# Editing a minibinder against a protein E-like surface adhesin domain

The site poses a mixed chemical problem: exposed strands and a proline-containing loop offer nonpolar surface to cover, while nearby arginines and lysine need water or polar partners. The target is a surface-adhesin protein E-like domain-containing protein from a Betaproteobacteria bacterium. All structures and binding effects here are predicted, not measured.

Target: MKHLMTTILCAFTAHAWAAWDVLTISADKQVVIYAETATLRREGDFVFTWVIYNRSTAAPDGSLSSKALNQYDCNQYQARSWEQSFFDAPMATGNRLPGRGRNVCEASDSLETGTQARCESPWLPVKRGTTGEDLLRALCVF

Starting 66-residue minibinder: MGDSFYMALFDTEEDMEDVFREYAKRLLKNSDLPEEEIRFALRDIGGSDEKVAKKLIEIYEEVKNA

The two are predicted to dock like this:
Amino acid sequence: MKHLMTTILCAFTAHAWAAWDVLTISADKQVVIYAETATLRREGDFVFTWVIYNRSTAAPDGSLSSKALNQYDCNQYQARSWEQSFFDAPMATGNRLPGRGRNVCEASDSLETGTQARCESPWLPVKRGTTGEDLLRALCVF
Amino acid sequence: MGDSFYMALFDTEEDMEDVFREYAKRLLKNSDLPEEEIRFALRDIGGSDEKVAKKLIEIYEEVKNA
């Protein structure tokens, strides 16, 4: 009777490590799409979250996954990405592929000169009846 | 394959072209930007996938000249 509560508590703390929730899968089933909902931020009609794109087969560049910081507009049905990185293993593990990905607001050190960060990512409409809509709707419930 | 963010927005190439055409129309309607800044934004959407970036610019030219 005295030790039952301790066991239950330990089990619950172990589950806090699963940070990535499956949101949807691409129409061709090559890409499973996850979000880090534990760090998701809702600001009015906007959702900001990290998203992993996890491939079943490697892309031509050798990547098996990518991770992006995305912003979704739940009112105007549009989305944009602020940062993207590509990896040679599933779930954004292994080696980050140099020369792939971007950070929209980063000052560019790759040109050996300080350049002004381009701090505006373009909005793309989310088309109804697509995987893009499924993803937006799943995120916009937060 | 282009950047995964963009490819995950579309189920088909037709969906991609529809979205890109709508985006180009919005740029032309509301843009105070010089042509070179518009082209830079279009290339940025394509990221490291030159085929996607090239397609976006082709769609922009088509909409602009229609």

Each mutant is made from the best design so far, the parent. Residues belong to the binder unless marked as the target's.

## G2E+I45M

G2 has no stable contact, and loop residue I45 rests on target P122. The pair is predicted neither to help nor to hurt binding, so the parent stays. The pose moves, bringing E2 to target P60, M45 to target L124 and M7 to target V31, apparently an even trade.

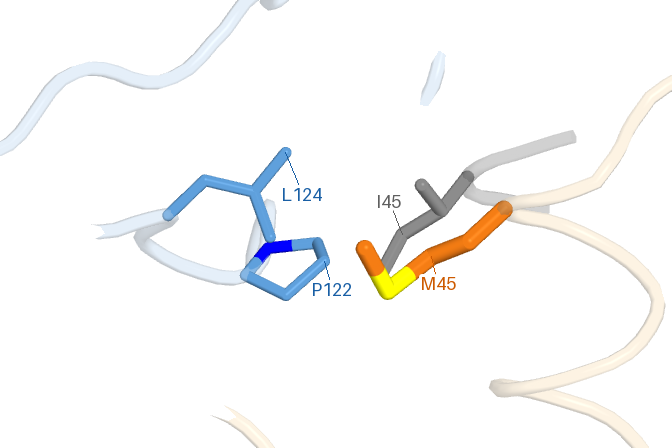
I45M near target P122 and L124, with the old side chain gray, the new orange and target residues blue. Dashes in these pictures mark polar contacts in a single prediction; the text counts only contacts that most of the models share.

## F5Y+D11Q

In the N-terminal loop, F5 lies across target N70, A79, R80 and S81, while D11 hydrogen-bonds to the side chain and backbone of target T131. The prediction flags an affinity loss, and the parent stays. No reliable pose emerges; the added hydroxyl or the lost carboxylate could be responsible.

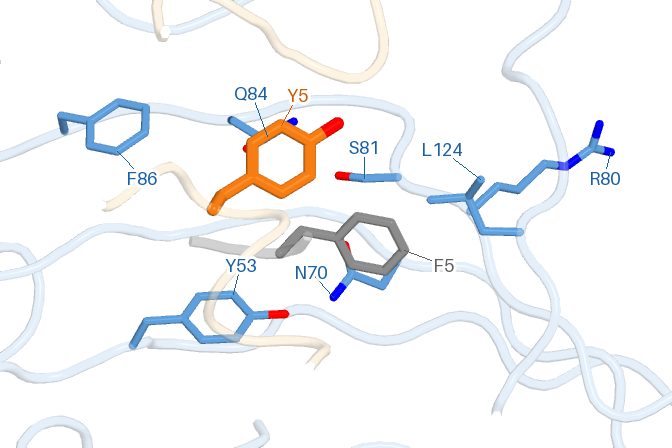
F5Y overlaid on the parent's pose, near target N70, R80 and S81.

## Y6W+L9Q

Loop residues Y6 and L9 both lean on target L124. The modelled interaction gains greatly in strength, and this mutant becomes the parent. W6 spans target L124 and A79, while Q9 makes a backbone-to-backbone hydrogen bond with target G132. The larger ring may cover the nonpolar patch better and free the loop to settle, though the edits' shares cannot be separated.

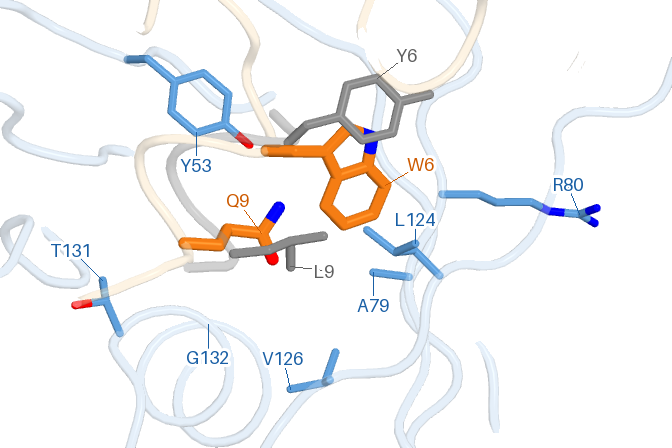
Y6W and L9Q near target A79, L124 and G132.

## E22Q+D44E

E22, in helix 1, touches target P125; D44, in helix 2, forms a salt bridge with target R102. With these edits, the parent is expected to remain the better binder. Q22 keeps its contact, but E44 only grazes target G101, making the lost bridge the likelier cost.

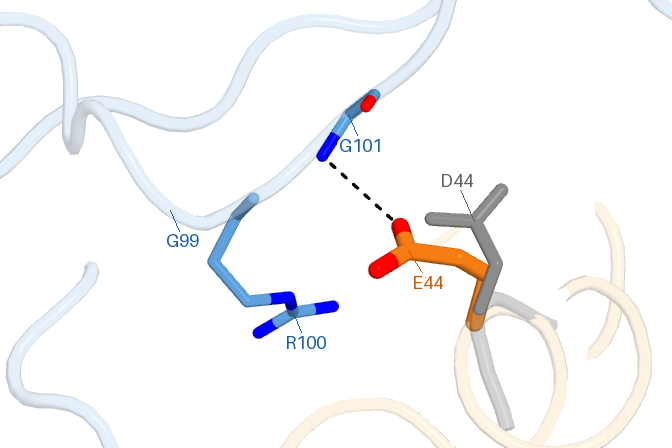
D44E near target R100 and G101, with the old binder overlaid on the new pose.

## E14L+Y23M

In helix 1, E14 brushes target K127, and Y23 covers target P122, W123 and L124. The pair badly hurts predicted binding and is dropped. Without a dependable pose, I cannot tell whether removing the charge or replacing the ring matters more.

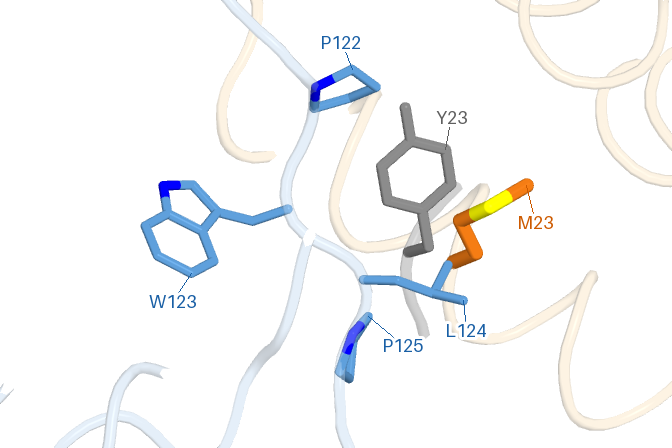
Y23M overlaid on the parent's pose, near target P122 to P125.

## D3E+I45L

Loop residue D3 pairs with target R100 but sits near the like-charged target D61; I45 now touches target L124. An affinity loss is predicted, so neither edit stays. L45 moves to target P122, and E3 meets target A59, losing the bridge while remaining near that acid. Repulsion without compensation may explain it.

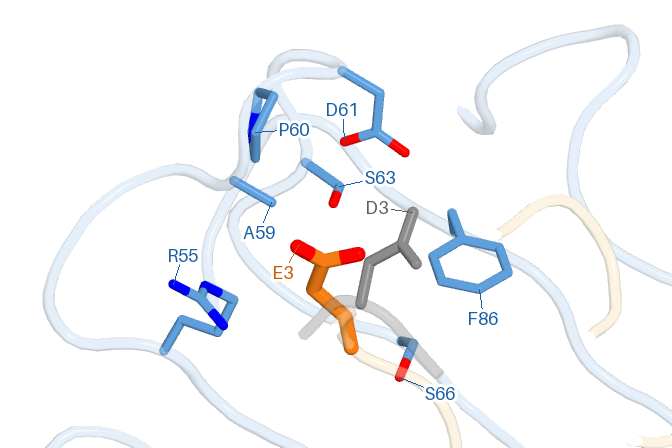
D3E near target A59, D61 and S63.

## L33R

L33, in the loop between the helices, makes only glancing contact with target R118. The computed interaction strengthens, giving a new parent. R33 itself holds no lasting contact, but D3 now hydrogen-bonds to target S63, W6 reaches target P122 and F40 meets target R118. The benefit seems indirect, perhaps from making an exposed position polar.

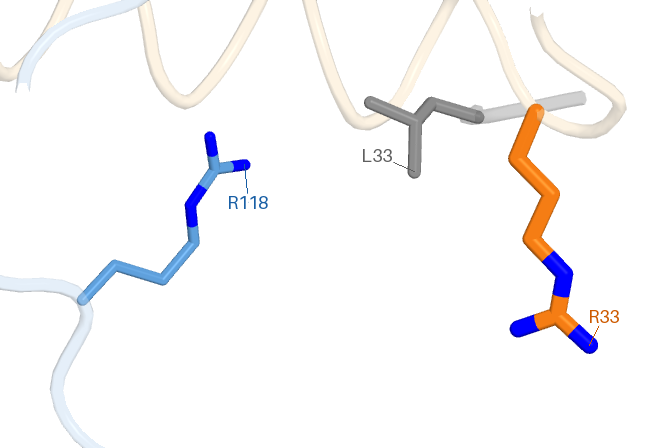
L33R near target R118.

## D18R

D18, in helix 1, forms a salt bridge with target K127. If the charge is reversed, the parent is predicted to bind better, so it stays. R18 puts positive charge beside that lysine, and neighbouring D15 and E22 lose packing contacts. Repulsion is the natural reading.

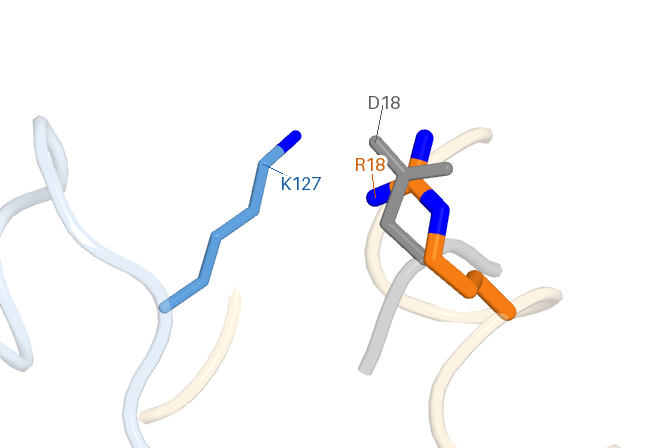
D18R near target K127.

## D11E+E14M

D11 rests on target A27 and T130 and hydrogen-bonds to target T131; E14 skims target K127. Modelled binding suffers heavily, and the pair is discarded. No trustworthy pose remains. Position 11 may need aspartate's short reach, but E14 has also been replaced in both mutants that make it nonpolar and lose the pose, so blame is uncertain.

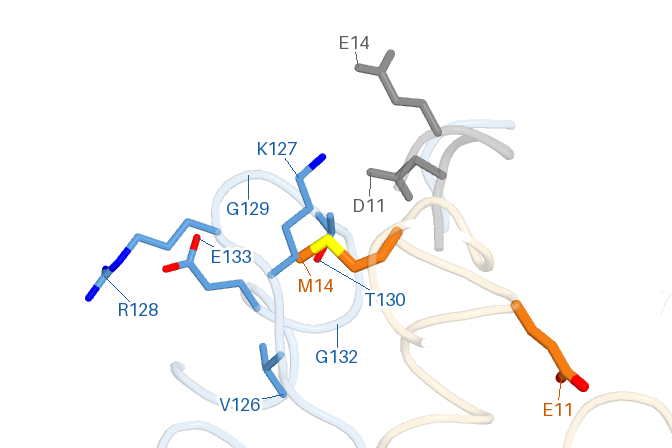
D11E and E14M overlaid on the parent's pose, near target K127, T130 and G132.

## F10Q+E22R

Loop residue F10 touches target L124, and E22 touches target P125. The prediction flags a large affinity loss, leaving the parent in place. The complex has no convincing pose. Losing a nonpolar ring, or adding positive charge near the target's lysine-bearing loop, could each account for it.

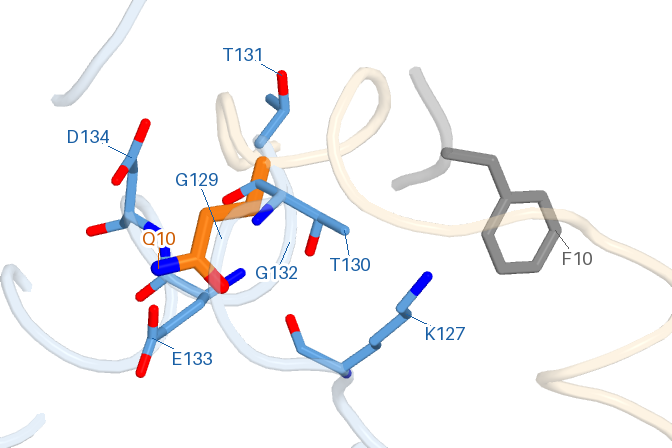
F10Q overlaid on the parent's pose, near target T130, T131 and G132.

## F5I+D11Y

F5 covers the target's strands and L124, its backbone hydrogen-bonding to target Q84; D11 holds target T131. The modelled interaction is far weaker than the parent's, and both edits go. The binder shifts: I5 lands on target Y53, Y11 scarcely reaches target T130, and D3 loses its hydrogen bonds. Both loop anchors appear to have slipped.

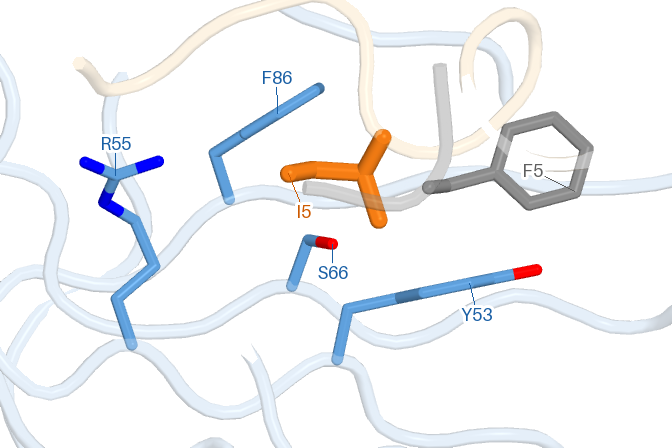
F5I near target Y53 and F86, with the old binder overlaid on the new pose.

## Y23L+G46R

Y23 now lies on target P122 and P125, while loop residue G46 has no regular partner. With these edits, the parent is predicted to be far outperformed, and the mutant replaces it. L23 keeps target P125, A41 gains target P122, and R46 finds no steady partner. Compact leucine may let helix 2 approach, but methionine brought no gain in its own pairing, and an indirect contribution from R46 is possible.

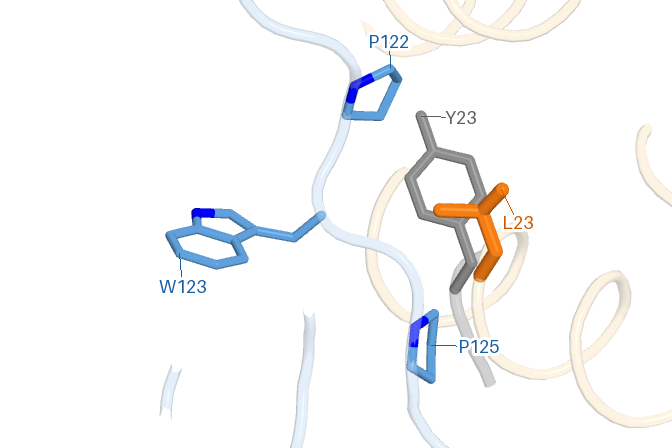
Y23L near target P122, W123 and P125.

## F5D+L23E

F5 sits on the target's strands and L23 on target P125. The pair severely hurts predicted binding, so the parent stands. In a displaced pose, D5 meets target Y53, E23 meets target L124, and D3 loses its hydrogen bonds. Carboxylates are costly to strip of water and probably suit these packing positions poorly.

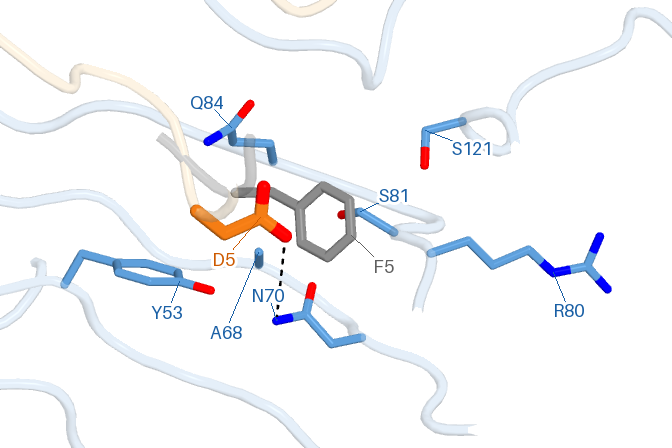
F5D near target Y53, N70 and R80.

## D18E+A41H

D18 bridges to target K127, and A41, in helix 2, touches target P122. The model flags an affinity loss, and the parent is kept. Both new residues retain those contacts, but V19 leaves target L124, E22 leaves target P125 and R26 loses its hydrogen bond to target Q78. The extra bulk may nudge helix 1 out of place.

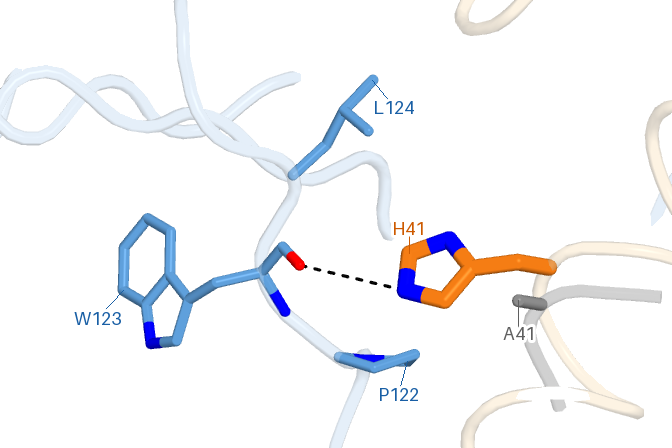
A41H near target P122, W123 and L124.

## D3H+R26K

D3 touches target R55 and F86, hydrogen-bonds to target S63 and S66, and bridges to target R100. R26, in helix 1, hydrogen-bonds to target Q78 and rests on target P125. The computed interaction keeps about the same strength, so the parent stays. K26 loosens both contacts. H3 gives up the bridge but keeps the hydrogen bonds and adds packing on target V31 and S65, which may compensate.

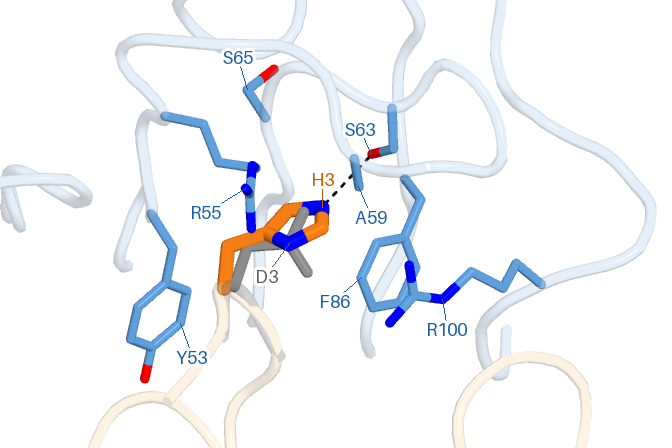
D3H near target R55, S63, F86 and R100.

## D44N

D44 pairs with target R102. If it becomes asparagine, the parent is expected to bind better, and so it remains. N44 has no persistent contact. Because the size hardly changes, this points to the charge; the earlier glutamate suggests that reach matters too.

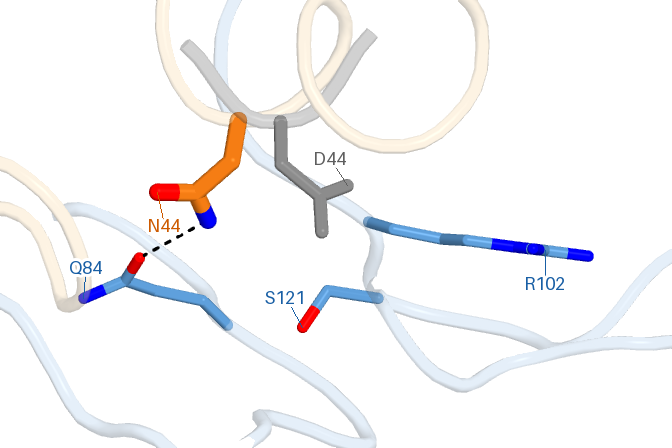
D44N near target R102 and S121.

## R26Q

R26 hydrogen-bonds to target Q78 and touches target P125. The edit has little effect on predicted binding and is not adopted. Q26 only brushes those residues, while F40 picks up target S108. As with lysine, the hydrogen bond looks dispensable.

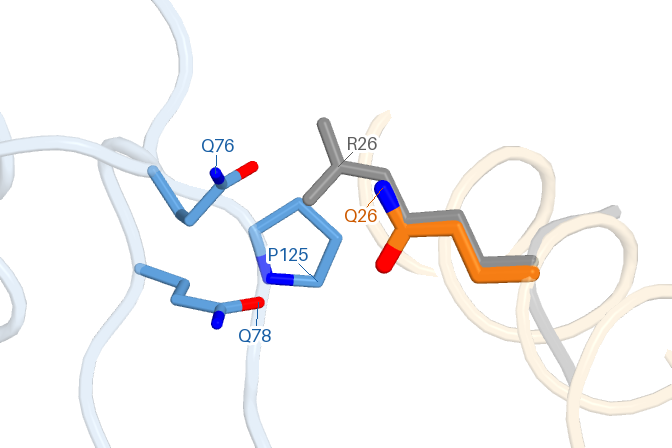
R26Q near target Q76, Q78 and P125.

## The best design

The best design carries Y6W+L9Q+Y23L+L33R+G46R and is predicted to bind far better than the start, with a confidently modelled interface.

Final sequence: MGDSFWMAQFDTEEDMEDVFRELAKRLLKNSDRPEEEIRFALRDIRGSDEKVAKKLIEIYEEVKNA

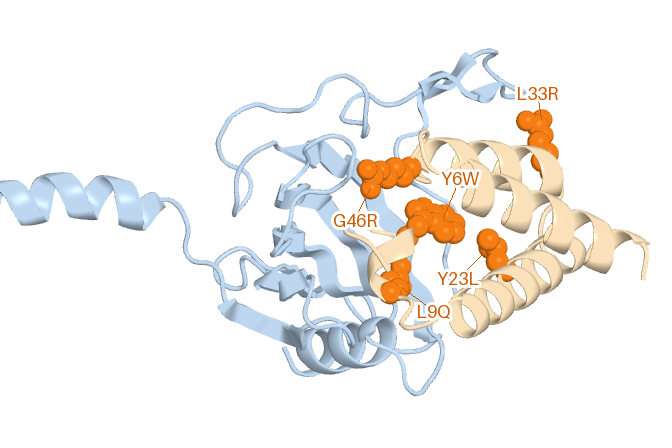
The final complex, target pale blue and binder pale orange, with side chains that differ from the start as orange spheres.

## What this target wants

The predictions favor an N-terminal loop laid along the target, with F5 on the strands around N70 and A79 to S81, W6 on target P122 and L124, the Q9 backbone at target G132, and D11 at target T131. Every mutant altering F5, F10, D11 or E14 loses predicted binding, although each carries a second edit, so keeping them is prudent rather than proven.

On the helices, the predictions favor modest nonpolar side chains against target P122 to P125: V19, L23 and A41. Around these belong acids facing the target's bases, D15 and D18 at K127, E37 at R118 and D44 at R102, with single edits supporting D18 and D44. R33 helps without a steady contact, R46 arrives only alongside L23, and position 26 tolerates other polar residues.

The models argue against positive charge facing target K127, neutralizing D44 and, less certainly, lengthening the interface aspartates, enlarging A41 or putting acids at positions 5 and 23.